Biochemist: The target is a phage tail assembly chaperone from Comamonas.

Target sequence: MALKLVFSNTVGIRIKGSINDPAGKPQAFDFGLTCKRLTQAEVGDVMREQDRPAIDFLEEVVQGWSDVKGEDGQPVAFSLEGLRTMCSIPGMALLATRAYLAEVGAKEKN

Starting minibinder sequence: SEEKLEEIKERIEELIEKWYKEKGVAVNVFIAETESVKIPDIAIISLETGEEYRILKGIKKDGSLEIDLPGVDFEELDENVREVLEELLEILSN

Here is the predicted structure of the unmutated complex.
Amino acid sequence: MALKLVFSNTVGIRIKGSINDPAGKPQAFDFGLTCKRLTQAEVGDVMREQDRPAIDFLEEVVQGWSDVKGEDGQPVAFSLEGLRTMCSIPGMALLATRAYLAEVGAKEKN
Amino acid sequence: SEEKLEEIKERIEELIEKWYKEKGVAVNVFIAETESVKIPDIAIISLETGEEYRILKGIKKDGSLEIDLPGVDFEELDENVREVLEELLEILSN
């Protein structure tokens, strides 16, 4: 019987910050993304691509989220439409993508 | 350092409402954390034009923030954006 070591098949990203509401007040957020882990070859392909929108990458890898709330304070279920809306926040998609790639690069070096 | 970043975040949060209301400039301070890394990000957005600037490159060895202003032409910036950027850079340089 072969014992197989199973590496984590997901990448977790916690994103915190604030954005102004329509009245100019900062509104804080603190949520998590659960992403599938790409293979080393797949990561290499992503890093060689130029001009691919970060949202298109995130739609490929993001499988779920936690602690995302709507205006009424109620949890919002994960959806790709919701992911696109979240990524309309300036800087959100790029930051999430950078964190993903940095995490998979850090684990590979071990 | 994480402590330096949190101190700066708190100082900036006091100004974010003012910049938005008085200058029409949004400043977003984000942190992404994974199991292995923590990545800060600061974006400046003109509400009038929608132009976005990302000014944070990373964290230096001494814990200070490494600033990068790619593609910024200060003479072509809207005055309100430039004023907010200058205030922000002063905060980040300390």

Structural biologist: All structures and outcomes here are computed predictions, untested by experiment.

Biochemist: Suppose someone swaps R54P into the binder. Is that a predicted upgrade for binding?

Structural biologist: No, more of a wash. Binder R54, on the third strand, rests against target L94. Proline gives up that contact, which seems dispensable. The starting design stays.

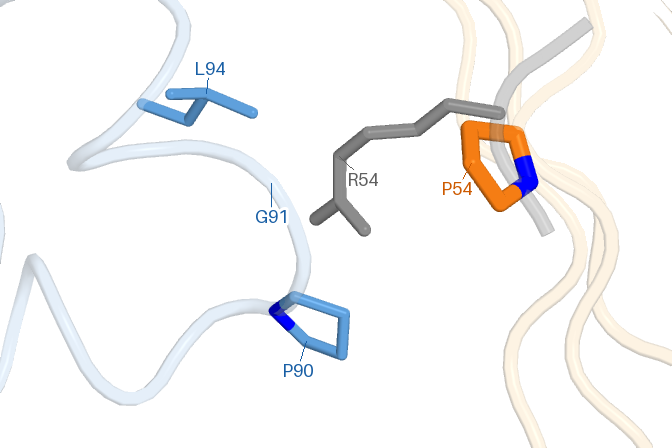
R54P near target P90, G91 and L94, with the old side chain gray, the new one orange and target residues blue. Throughout, dashed lines are the polar contacts of just the one model drawn; the discussion ignores those that don't recur across predictions.

Biochemist: So if I introduce I31S, does predicted binding go down?

Structural biologist: No, it holds steady. This first-strand position hydrogen-bonds to target K16 backbone to backbone, which serine can do too. The salt bridge from binder E33 to target K16 disappears without evident cost.

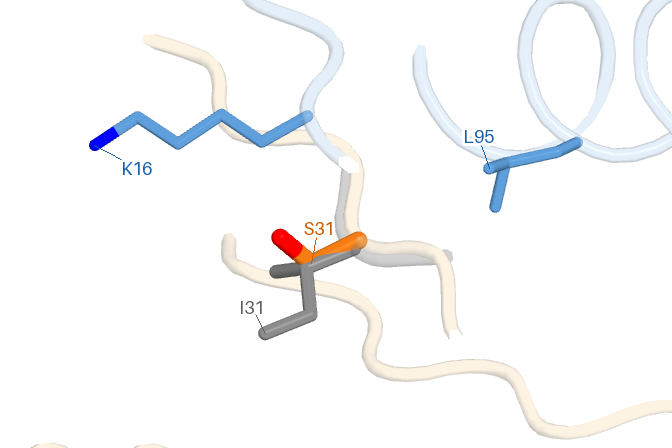
I31S beside target K16 and L95.

Biochemist: Is I31W expected to make the binder stickier?

Structural biologist: No, about equally sticky. Tryptophan keeps the same backbone bond with target K16, and its large ring adds no contact.

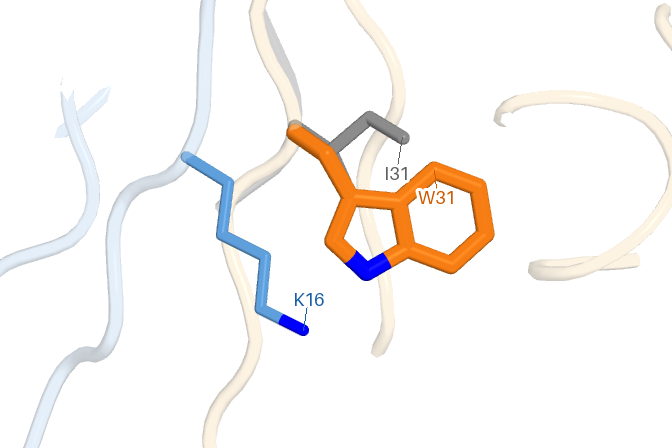
I31W beside target K16.

Biochemist: Will I31V let the modelled binder engage more strongly?

Structural biologist: No, about as strongly. The backbone bond survives, while binder E33 again loses its salt bridge. Position 31 apparently contributes mainly through its backbone, and isoleucine stays.

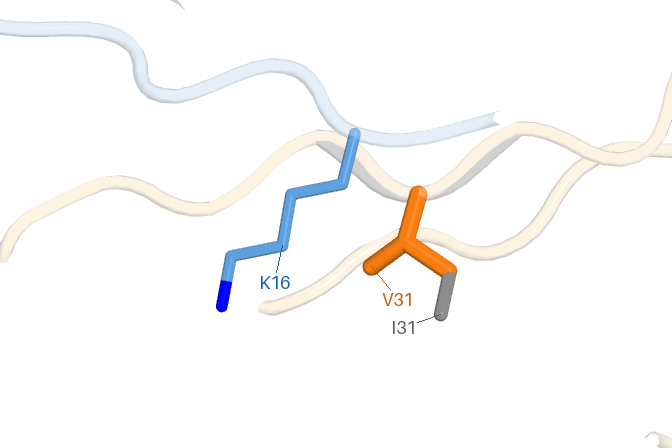
I31V beside target K16.

Biochemist: Is E33L predicted to bind worse than the best design so far?

Structural biologist: Yes, far worse. Binder E33, on the first strand, pairs with the backbone of target R14 and forms the salt bridge to target K16. With leucine, the binder cannot be placed reliably. Losing that bridge is harmless in earlier steps, so the contacts don't explain this drop.

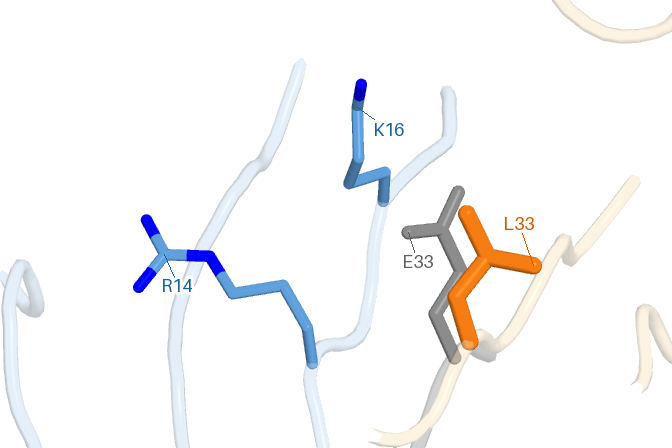
E33L with target R14 and K16.

Biochemist: Suppose N28L, T34S, E35H and E52M go in together. Is that a predicted upgrade?

Structural biologist: No, a downgrade. On the binder's strands, L28 meets target I19 and I89, and M52 reaches target G91 as well as P90. In the loop, S34 keeps the hydrogen bond to target E103 but loses threonine's packing against target I13 and A99, while H35 gives up the salt bridge to target K107. The loop losses may outweigh the gains, though no edit is isolated.

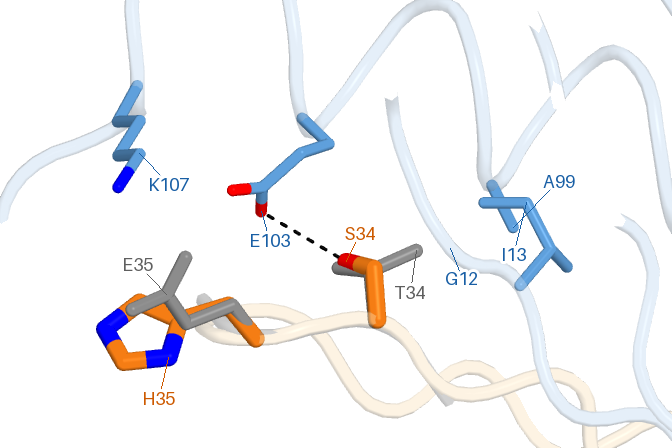
T34S and E35H among target G12, I13, A99, E103 and K107.

Biochemist: If I introduce E17H, does computed binding go down?

Structural biologist: Yes, it drops. Binder E17, on the first helix, lies against target G24 and K25. Histidine hydrogen-bonds to the G24 backbone but leaves K25. A negative side chain may better suit that lysine's surroundings.

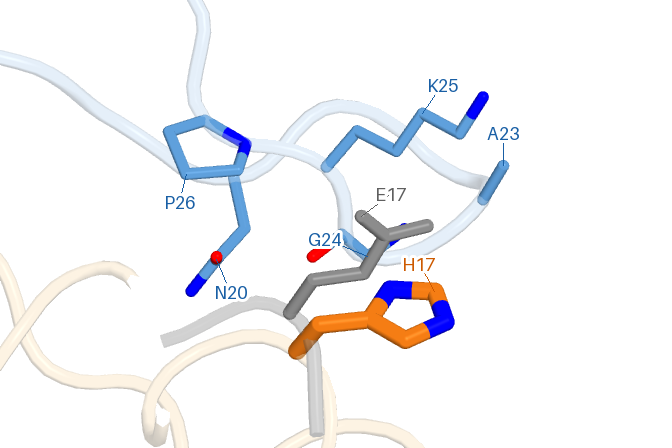
E17H near target N20, A23, G24, K25 and P26.

Biochemist: Does I16Q make the binder stickier in the predictions?

Structural biologist: Yes, stickier, and it becomes the best design so far. Isoleucine on the first helix only grazes the target. Glutamine hydrogen-bonds to both the backbone and side chain of target S18, and gains a backbone hydrogen bond to target N20. Its amide probably suits this polar strand edge. Binder E6 also replaces E33 as the salt-bridge partner of target K16, and binder K9 settles against target K16 and G17.

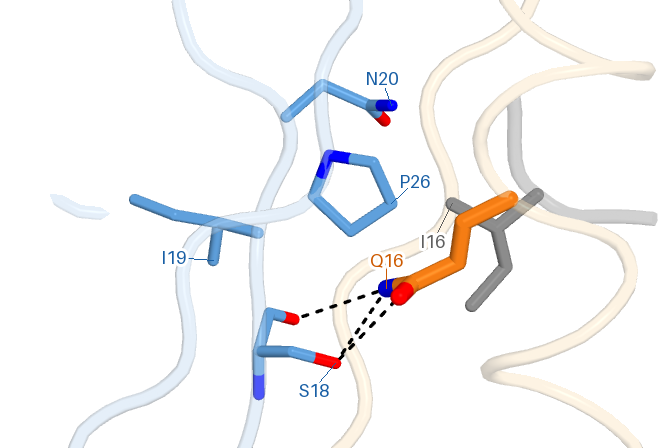
I16Q with target S18, I19, N20 and P26.

Biochemist: Will E13Q, Y20Q, E35K and I39W strengthen predicted engagement?

Structural biologist: No, they weaken it greatly. On the binder's helix, Q13 loses a hydrogen bond to target S18, and Q20 trades one to the target's P22 backbone for one to N20. Binder K35 reverses the charge and loses the bridge to target K107. On the second strand, bulky W39 touches target L95 and R98 instead of L95 and A99. Any of these could contribute.

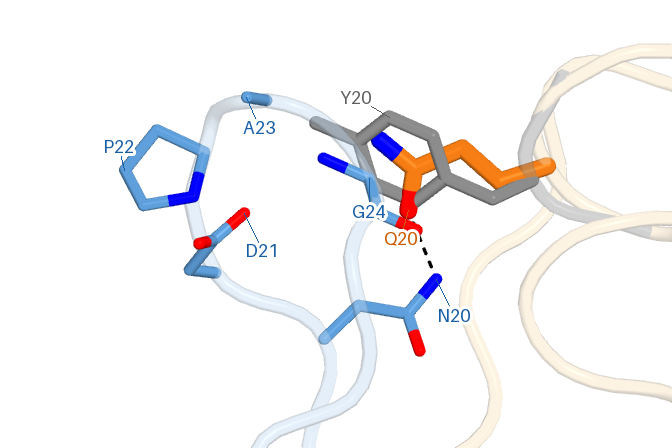
Y20Q near target N20 through G24, with the old binder laid onto the new pose.

Biochemist: Is F30E a worse predicted binder than the best design so far?

Structural biologist: Yes, much worse. Binder F30, on the first strand, nestles among target I19, F29, I89, G91, M92 and L95. Glutamate yields no trustworthy bound arrangement, plausibly because burying a charge in that hydrophobic patch is costly.

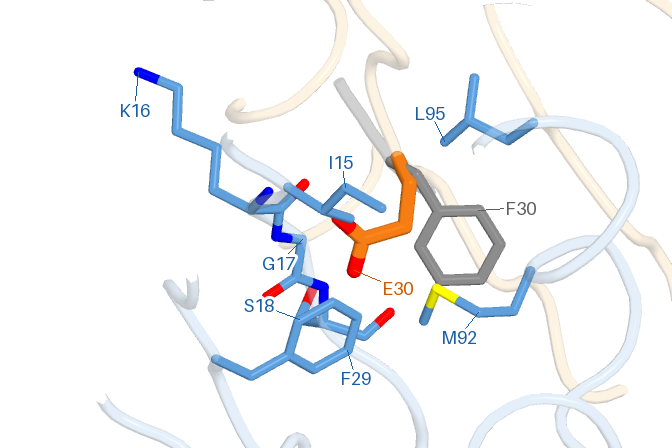
F30E laid onto the earlier design's pose, near target residues including F29, M92 and L95.

Biochemist: Suppose the edits are E6G, E35Y, S36V and I39L. Would predicted binding get an upgrade?

Structural biologist: No, it's a wash. Binder G6 and Y35 give up salt bridges to target K16 and K107. Loop residue V36 keeps its backbone bond to target E103, exchanging serine's other hydrogen bond for packing against target E103 and A106. Binder L39 shifts from target L95 to R98. Gains may offset losses, and none of these edits is kept.

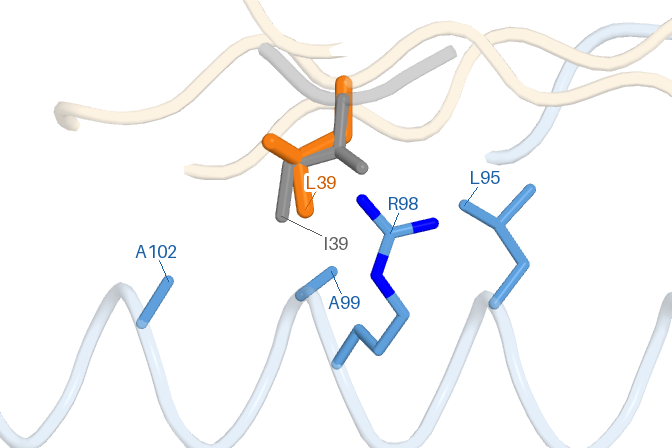
I39L against target L95, R98, A99 and A102.

Biochemist: If I introduce Q16T, I31Y, V37Y and I45W, does modelled binding go down?

Structural biologist: Yes, it drops. The shorter T16 bonds to target N20 but loses glutamine's bonds to target S18, and second-strand W45 loses isoleucine's contact with target P90. Binder Y31 preserves its position's contacts, while Y37 adds target E103. The losses are plausible causes, but this step cannot separate them.

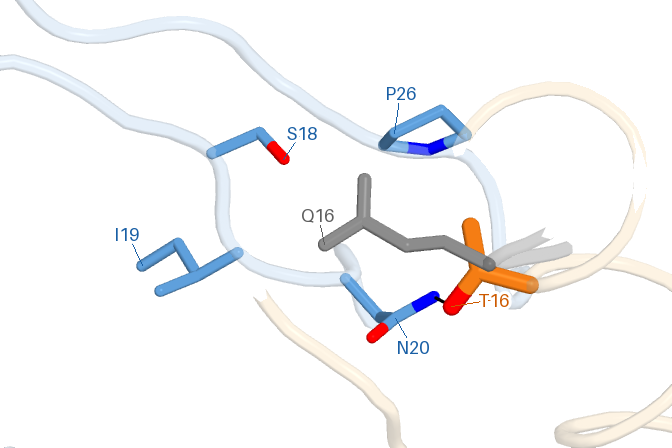
Q16T with target S18, I19, N20 and P26.

Biochemist: Are E35G, V37S, I39L and K57V expected to make it stickier?

Structural biologist: No, far less sticky. The original residues touch target K107, A102, L95, A99 and R98, all in a helical stretch, and the variant has no dependable placement. Since I39L appears in a tolerated combination, a more flexible, less hydrophobic loop at 35 and 37 is one possible explanation.

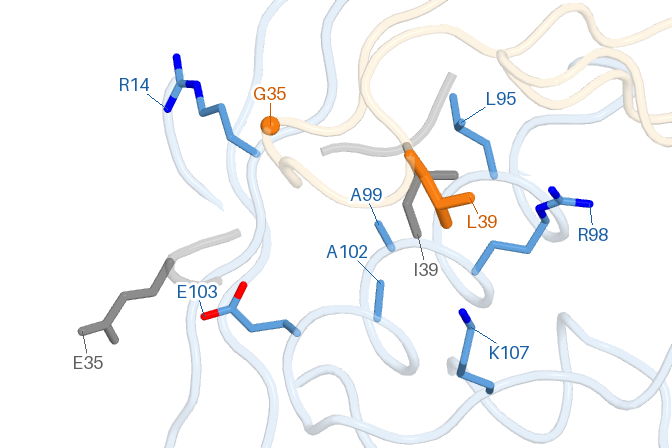
I39L and E35G with target R14, L95, R98, A99, A102, E103 and K107.

Biochemist: Will I39V let the binder engage more strongly in the model?

Structural biologist: No, about as strongly. Valine still covers target L95 and A99, so a slightly smaller branched side chain seems sufficient. Isoleucine stays.

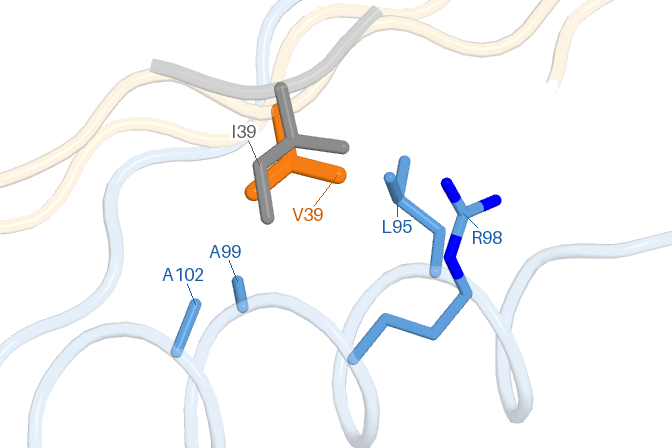
I39V against target L95, R98, A99 and A102.

Biochemist: Is the variant with Q16Y, N28L, V29N and I31Q predicted to bind worse?

Structural biologist: Yes, far worse. Binder Y16 keeps hydrogen bonds to target S18 and N20, and binder L28 adds target P90. Binder N29 and Q31 retain their backbone pairing with target S18 and K16. However, binder E6 and K9 lose their contacts around target K16. Tyrosine might displace the helix, but the contacts don't clearly explain so large a drop.

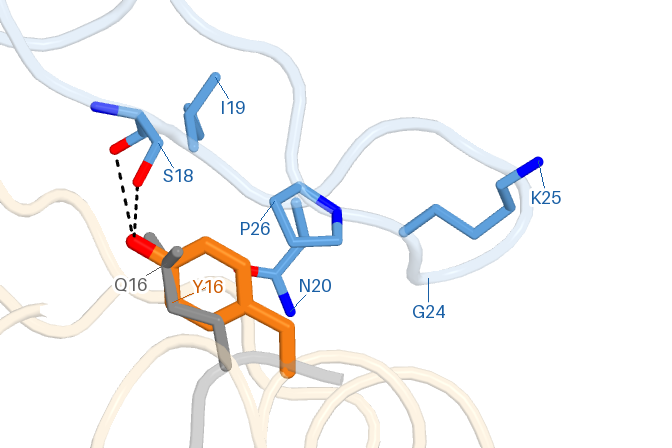
Q16Y among target S18, I19, N20, G24, K25 and P26.

Biochemist: Suppose someone swaps in K9F. Is that a predicted upgrade?

Structural biologist: Yes, an upgrade, carried forward with I16Q. Binder K9 lies against target K16 and G17, whereas phenylalanine has no lasting target contact. Elsewhere, binder N28 gains a hydrogen bond to the target's P90 backbone, while binder E6 loses its salt bridge. Removing a positive charge near target K16 may help, though the contacts leave the cause open.

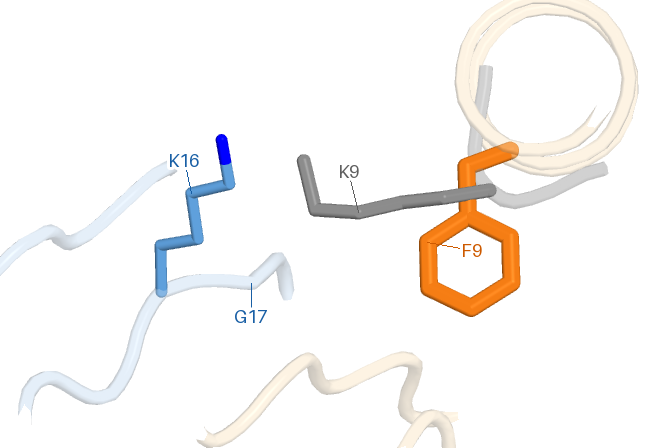
K9F near target K16 and G17.

Biochemist: If I introduce P40L, R54P, K57V and V72I, does predicted binding go down?

Structural biologist: No, it goes up, and all four are kept. Second-strand L40 and third-strand P54 only brush target R98 and L94, respectively. Binder V57 gains a backbone hydrogen bond to target R98, while loop residue I72 makes no consistent contact. Binder F9 now rests on target K16 and G17, and binder E6 regains its bridge. No single edit can take the credit.

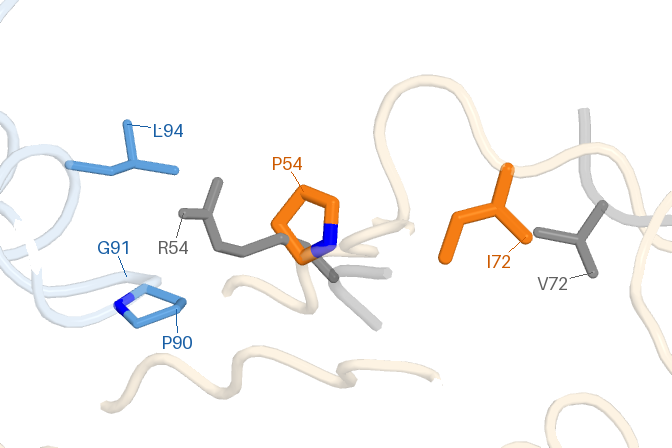
R54P and V72I, with target P90, G91 and L94.

Biochemist: Does V37A make the modelled binder stickier?

Structural biologist: No, about equally sticky. Valine in the binder's loop leans on target A102, which alanine scarcely reaches, suggesting that this contact matters little alone. Valine stays.

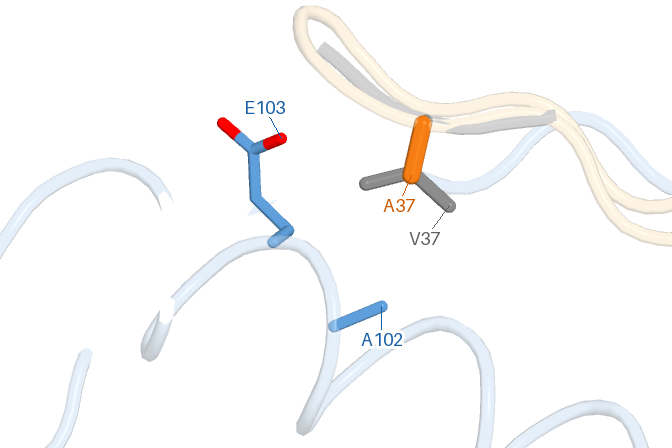
V37A near target A102 and E103.

Biochemist: Is F9L expected to let the binder engage more strongly?

Structural biologist: No, about as strongly. Leucine keeps the contact with target K16 but loses G17, so an aromatic ring seems optional. Phenylalanine stays.

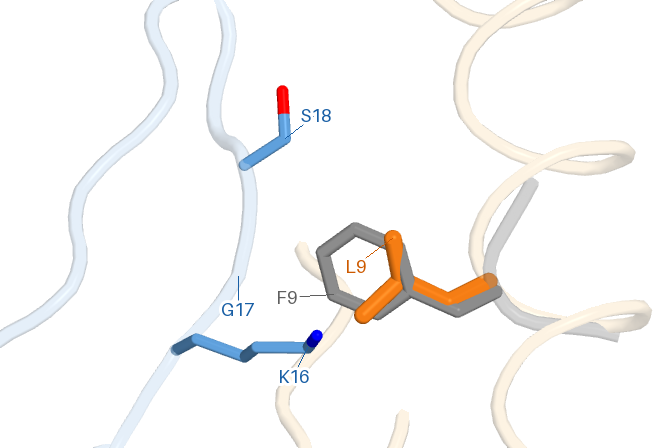
F9L beside target K16, G17 and S18.

Biochemist: Which design is best overall?

Structural biologist: The one carrying K9F, I16Q, P40L, R54P, K57V and V72I. It is predicted to bind far better than the start, with a confidently modelled interface.

Its sequence: SEEKLEEIFERIEELQEKWYKEKGVAVNVFIAETESVKILDIAIISLETGEEYPILVGIKKDGSLEIDLPGIDFEELDENVREVLEELLEILSN

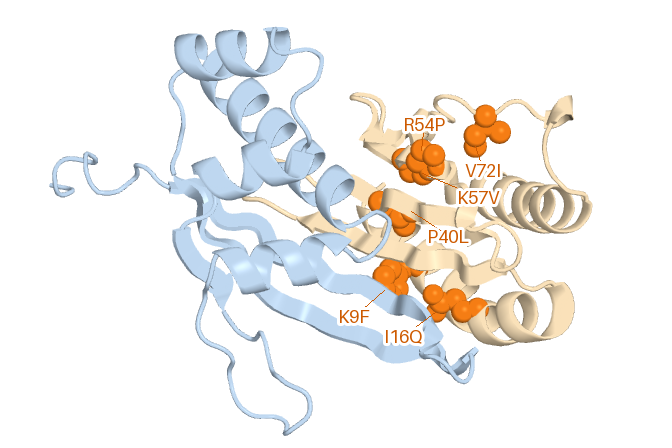
The whole final complex, with the target pale blue, the binder pale orange and side chains that differ from the start as orange spheres.

Biochemist: What does this target want from a binder?

Structural biologist: The predictions favor a strand whose positions 29, 31 and 33 pair with the backbones of target S18, K16 and R14, with binder F30 filling the hydrophobic patch alongside. Position 31 tolerates varied side chains.

On the binder's helix, they favor glutamine at 16 for hydrogen bonds to target S18, glutamate over histidine at 17, and phenylalanine or leucine over lysine at 9. Against target L95 and A99, binder position 39 accepts isoleucine or valine. Binder T34 and S36 hydrogen-bond to target E103, and binder E35 pairs with target K107, although these loop positions change only in combinations, and one replacing both 35 and 36 is tolerated.

The predictions argue most clearly against glutamate at 30 and leucine at 33. They also suggest caution with combined edits that strip contacts from the binder's loop or from its helix around target K16 and S18.